# Mutations in an antibody Fv modelled against 40S ribosomal protein S27

The target was eukaryotic 40S ribosomal protein S27: MPLKRKHKKKRLVQSPNSYFMDVKCPGCYKITTVFSHAQTVVLCVGCSSVLCQPTGGKARLTEGCSFRRKQH

The starting Fv, numbered sequentially along each chain, was: VH: QVQLVQSGAEVKKPGASVKVSCKGSGYTFSTYALHWVRQAPGQRLEWIGEIIPRLGTAKYNQKFKGRVTLTVDISASTAYMELSSLRSEDTAVYYCARMDLPDFDHIALDIWGQGTLVTVSS VL: DVVMTQSPLSLPVTPGEPASISCRSSQSLVDSDGNSLLNWYLQKPGQSPQLLIYGASNRASGVPDRFSGSGSGTDFTLKISRVEAEDVGVYYCMQVFQLPYTFGQGTKVEIK

All structures and effects on binding were computed rather than measured.

## Step 1: heavy Asp103Ser/Asp105Gly

Heavy Asp103 grazed target Ser66, and heavy Asp105 formed a salt bridge with target Arg68. For this binder, their replacement by serine and glycine was predicted to hinder binding, so the starting sequence remained the working design. The serine still grazed Ser66, but the glycine made no steady contact, suggesting that the lost charge pair was responsible.

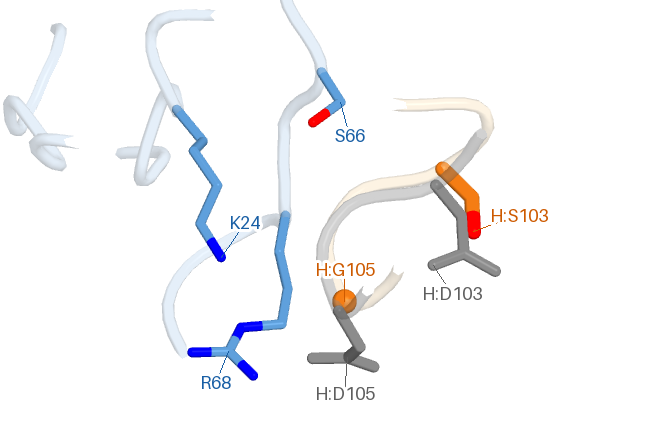
Heavy Asp103Ser/Asp105Gly beside target Lys24, Ser66 and Arg68, with old side chains gray, new ones orange and target residues blue. Dashes in these pictures mark polar contacts in a single prediction; the description keeps to bonds found in a majority of the models.

## Step 2: heavy Ala33Glu/Ile107Trp

Heavy Ala33 shared a backbone hydrogen bond with target Pro26 and lay against target Tyr29, which heavy Ile107 brushed. Carrying Ala33Glu/Ile107Trp, the modelled complex appeared far less stable than the working design. The variant could not be placed reliably, though both larger side chains may have crowded Tyr29.

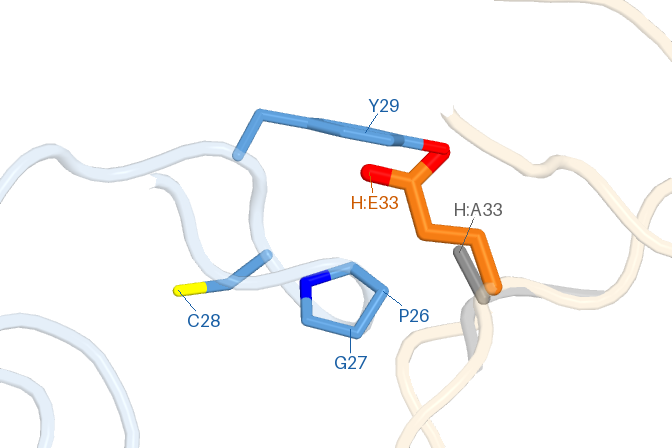
Heavy Ala33Glu, overlaid on the earlier pose, with target Pro26 to Tyr29.

## Step 3: heavy Thr31Lys/light Leu37Tyr

Heavy Thr31 hydrogen-bonded to target Gly27, backbone to backbone, while light Leu37 had no consistent target contact. Predicted binding of the lysine and tyrosine variant was much weaker than that of the working design. No dependable structure emerged, and the earlier contacts did not explain the loss, since lysine could make the same backbone bond.

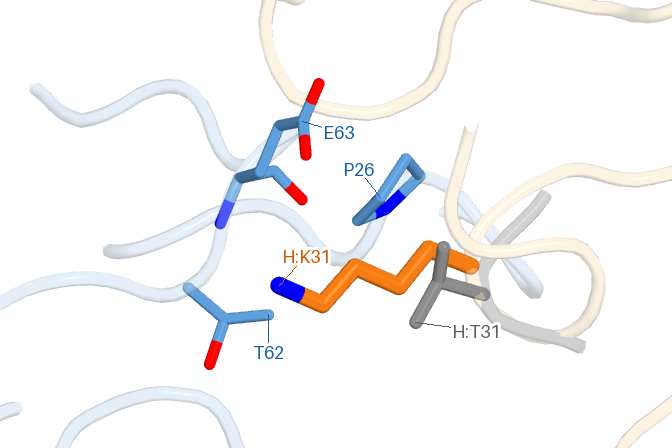
Heavy Thr31Lys, overlaid on the earlier pose, with target Pro26, Thr62 and Glu63.

## Step 4: heavy Ala33Val/Phe104Asn

Valine replaced heavy Ala33 beside target Pro26 and Tyr29. Asparagine replaced heavy Phe104, which covered target Asp22, Lys24, Ile31, Ser66, Phe67 and Arg68. Computed binding deteriorated sharply versus the working design, and the binding mode became uncertain. A small polar amide probably could not replace a ring spread over the target's strands, although the branched valine may also have contributed.

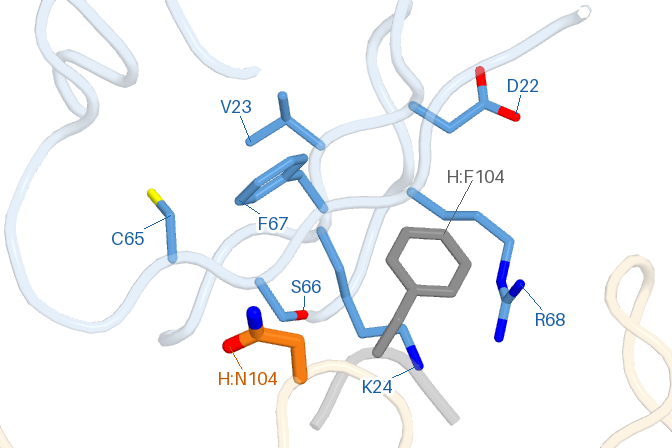
Heavy Phe104Asn with target Asp22 to Lys24 and Cys65 to Arg68.

## Step 5: heavy Phe29Ile/Arg54Leu

Heavy Phe29 had no steady target contact, whereas heavy Arg54 rested on target Cys47 and hydrogen-bonded to the backbone of target Ser48. By the model's reckoning, Phe29Ile/Arg54Leu was a stronger binder, and it became the working design. The leucine gave up the hydrogen bond and packed against target Cys47 and Ser49, while the isoleucine stayed off the target. Either this packing or an indirect adjustment of CDR-H1 could have supplied the gain.

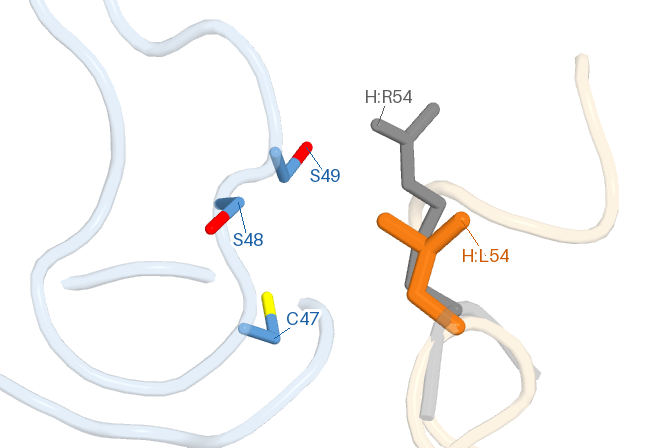
Heavy Arg54Leu with target Cys47, Ser48 and Ser49.

## Step 6: heavy Leu55Phe/Asp103Leu

Heavy Leu55 sat against target Cys47, and heavy Asp103 lightly touched target Ser66. The predicted affinity with Leu55Phe/Asp103Leu trailed far behind that of the working design. No trustworthy pose was obtained. The ring may have been too bulky beside Cys47, or losing the aspartate may have disturbed CDR-H3.

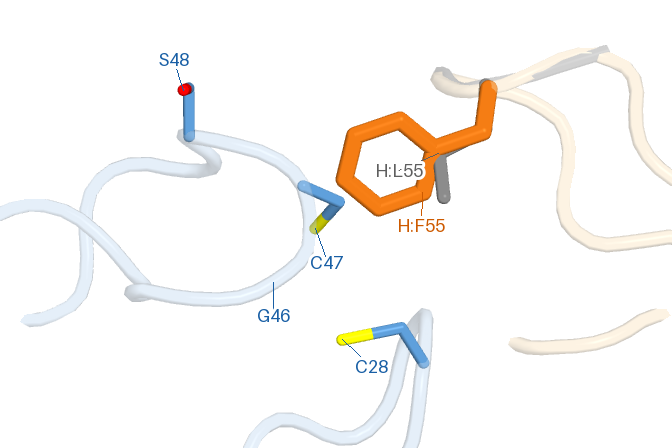
Heavy Leu55Phe, overlaid on the earlier pose, with target Cys28 and Gly46 to Ser48.

## Step 7: heavy Glu50Tyr/Asp103Glu

Heavy Glu50, hydrogen-bonded to target Tyr29, became tyrosine, and heavy Asp103, near target Ser66, became glutamate. The pair was predicted to hinder binding severely and was not kept. Its contacts could not be established, but a second phenol ring plausibly fitted poorly where a carboxylate had met the target's tyrosine.

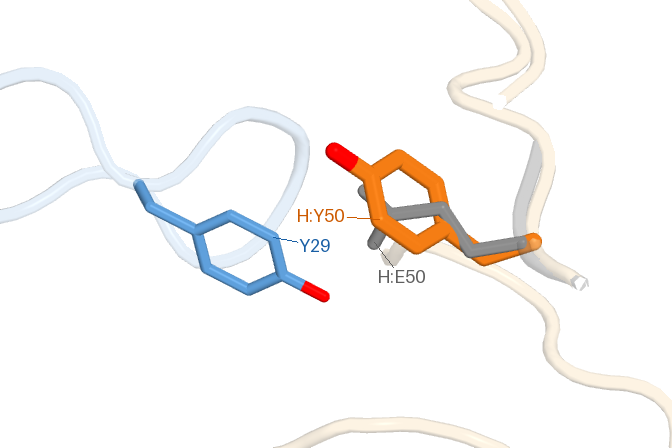
Heavy Glu50Tyr, overlaid on the earlier pose, with target Tyr29.

## Step 8: heavy Tyr32Glu/Ile52Leu

Heavy Tyr32 lay on target Pro26 and Gly64, and heavy Ile52 on target Cys28. With Tyr32Glu/Ile52Leu, the computed complex appeared far less stable than the working design. The leucine kept its contact, but the glutamate only skimmed the target. Heavy Ala33 lost its bond to target Pro26 and, like heavy His35, its interaction with target Tyr29. Removing the ring had probably loosened CDR-H1.

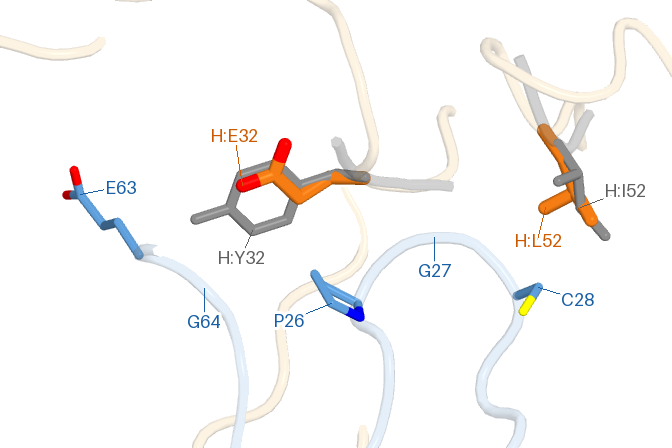
Heavy Tyr32Glu/Ile52Leu with target Pro26, Cys28 and Gly64.

## Step 9: heavy Tyr32Asn/Met99Tyr

Asparagine replaced heavy Tyr32 over target Pro26 and Gly64, and tyrosine replaced heavy Met99 against target Tyr29. This variant's modelled binding was much weaker than that of the working design, and its placement was uncertain. Lost packing on Pro26 and crowding at Tyr29 were both plausible causes.

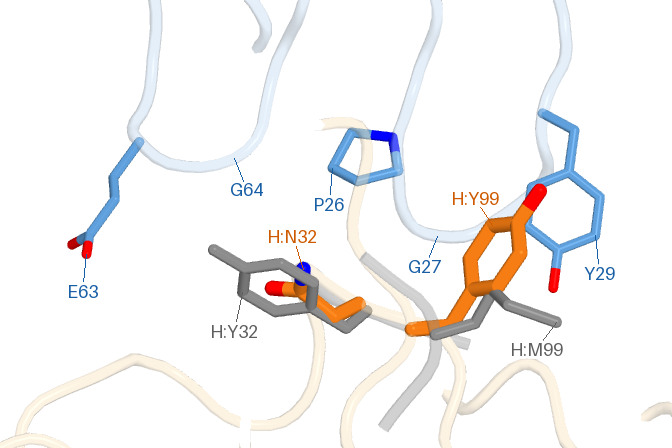
Heavy Tyr32Asn/Met99Tyr with target Pro26, Tyr29 and Gly64.

## Step 10: heavy Leu101Thr/Asp103Glu

Heavy Leu101 nestled against target Lys24, Pro26 and Ser66, the last of which heavy Asp103 grazed. With threonine and glutamate there, predicted binding fell steeply versus the working design. No reliable arrangement was found. Threonine may have been too short and polar for that surface, but heavy Asp103Glu, shared with step 7, could also have been responsible.

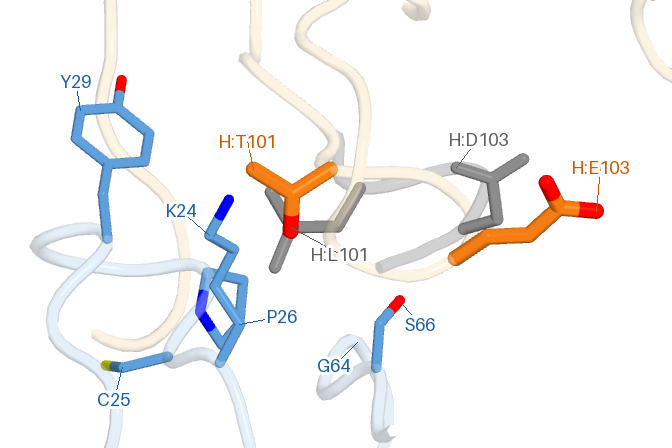
Heavy Leu101Thr/Asp103Glu, overlaid on the earlier pose, with target Lys24, Pro26 and Ser66.

## Step 11: heavy Leu54Arg/Asp110Lys

Heavy Leu54, against target Cys47 and Ser49, reverted to arginine, and heavy Asp110, which had no lasting target contact, became lysine. The model rated this variant a stronger binder, and it became the working design. The arginine touched target Cys47 and hydrogen-bonded to the backbones of both Cys47 and Ser48, while the lysine remained outside the interface. Because the opposite exchange at heavy position 54 had also accompanied a gain, the charge reversal at the base of CDR-H3 may have helped indirectly.

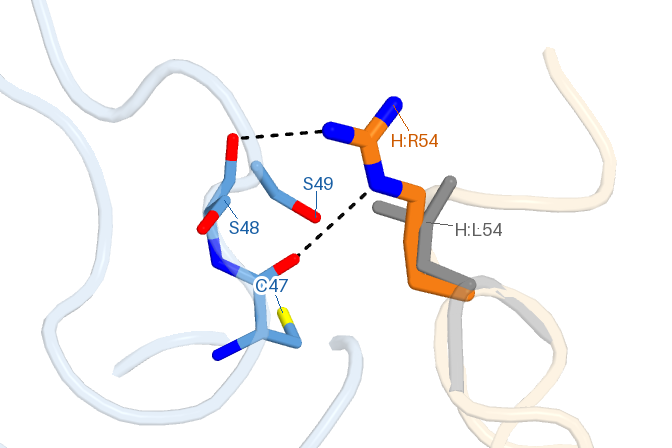
Heavy Leu54Arg with target Cys47, Ser48 and Ser49.

## Step 12: heavy Ile52Val/Asp103Pro

Heavy Ile52 contacted target Cys28, and heavy Asp103 just reached target Ser66. The affinity expected from Ile52Val/Asp103Pro fell far short of the working design's. The valine packed against target Gly27 and Cys28, but the proline made no steady contact, and heavy Leu101 lost its packing on Ser66. Proline's constrained backbone may have distorted CDR-H3.

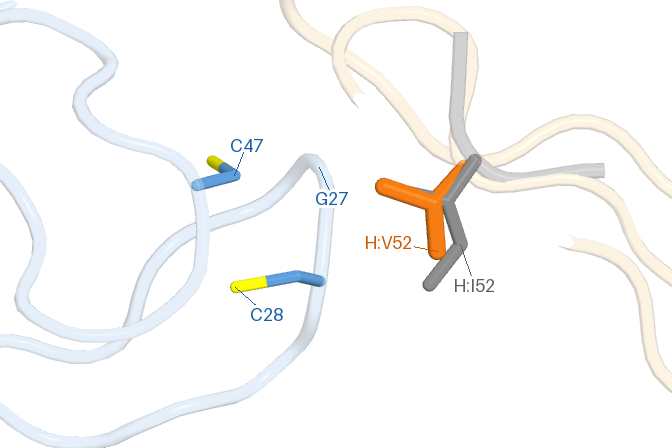
Heavy Ile52Val with target Gly27, Cys28 and Cys47.

## Step 13: heavy Tyr32Asn/Asp103Pro

Heavy Tyr32, on target Pro26 and Gly64, became asparagine, while heavy Asp103, beside target Ser66, became proline. Together they were predicted to hinder binding greatly and were discarded. Both new residues touched the target only faintly. Heavy Glu50 and Ile107 lost their packing on target Tyr29, and heavy Phe104 its backbone bond to target Lys24, suggesting a widely loosened interface.

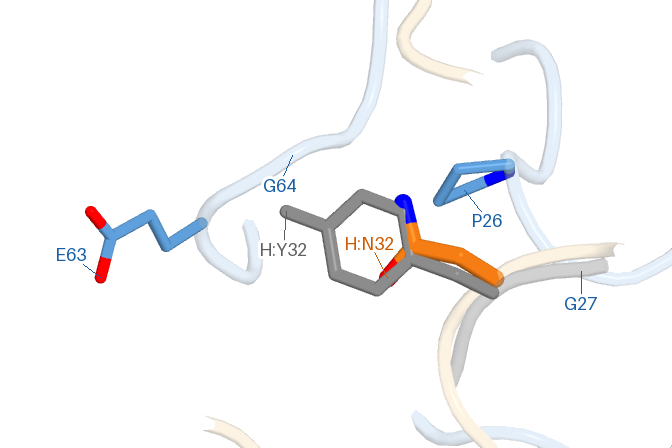
Heavy Tyr32Asn with target Pro26, Gly27, Glu63 and Gly64.

## Step 14: heavy Leu55Lys/Phe104Val

Heavy Leu55 adjoined target Cys47, and heavy Phe104 spanned the target's strands. Carrying Leu55Lys/Phe104Val, the predicted complex appeared less stable than the working design. The lysine retained Cys47 and bonded to the backbone of target Gly46, but heavy Arg54 lost its hold on Cys47. The valine kept target Lys24 and Ser66 to Arg68 but missed Asp22 and Ile31, so it probably replaced the ring only in part.

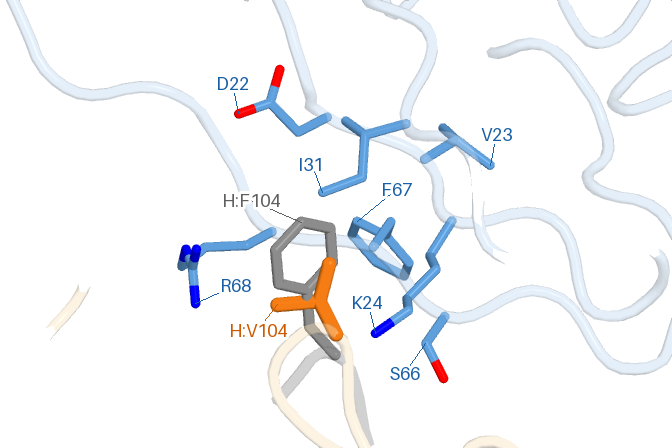
Heavy Phe104Val with target Asp22, Lys24, Ile31 and Ser66 to Arg68.

## Step 15: heavy Tyr32Phe/Arg54Lys

Heavy Tyr32 covered target Pro26 and Gly64, and heavy Arg54 bonded to the backbones of target Cys47 and Ser48. Predicted binding of Tyr32Phe/Arg54Lys was on par with that of the working design, which was retained. The phenylalanine preserved the packing, suggesting that the ring mattered more than the hydroxyl. The lysine still touched Cys47 and bonded to Ser48.

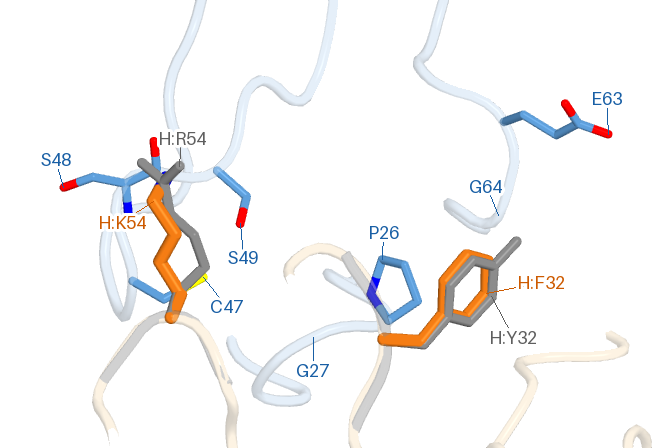
Heavy Tyr32Phe/Arg54Lys with target Pro26, Cys47, Ser48 and Gly64.

## Heavy Phe29Ile/Asp110Lys and the target's preferences

The best design was that of step 11: VH: QVQLVQSGAEVKKPGASVKVSCKGSGYTISTYALHWVRQAPGQRLEWIGEIIPRLGTAKYNQKFKGRVTLTVDISASTAYMELSSLRSEDTAVYYCARMDLPDFDHIALKIWGQGTLVTVSS VL: DVVMTQSPLSLPVTPGEPASISCRSSQSLVDSDGNSLLNWYLQKPGQSPQLLIYGASNRASGVPDRFSGSGSGTDFTLKISRVEAEDVGVYYCMQVFQLPYTFGQGTKVEIK

It differed from the start only by heavy Phe29Ile/Asp110Lys, yet was predicted to bind far better. Neither residue steadily contacted the target, so their effect was presumably indirect, and neither was tested alone. Heavy Glu50 and Ile107 now engaged target Tyr29 more closely than at the start.

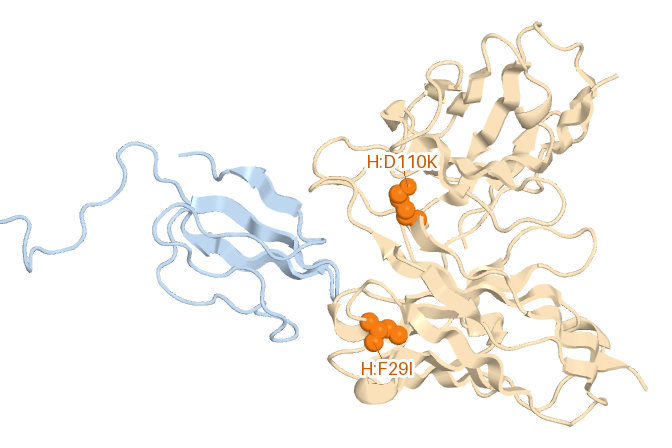
The final complex, with the target pale blue, the binder pale orange and heavy Phe29Ile/Asp110Lys as orange spheres.

Because mutations came in pairs, preferences at single positions remained inferences. The predictions favored an interface carried mainly by the heavy chain, with an aromatic ring at heavy 32 over target Pro26 and the large hydrophobic heavy Leu101 and Phe104 along the target's strands. Around target Tyr29, they favored a small heavy Ala33, hydrogen bonds from heavy His35 and Glu50, and nonaromatic packing from heavy Met99 and Ile107. Aliphatic heavy Ile52 and Leu55 suited target Cys28 and Cys47, while heavy Asp105 and light Asp33 paired with target Arg68. Heavy 54 accepted arginine, lysine or leucine.

The predictions argued against added bulk near target Tyr29 or at heavy 55, small or polar replacements at heavy 32, 101 and 104, and removing the acid at heavy 105. They also favored keeping heavy Asp103, since every variant that altered it fared worse despite its marginal contact.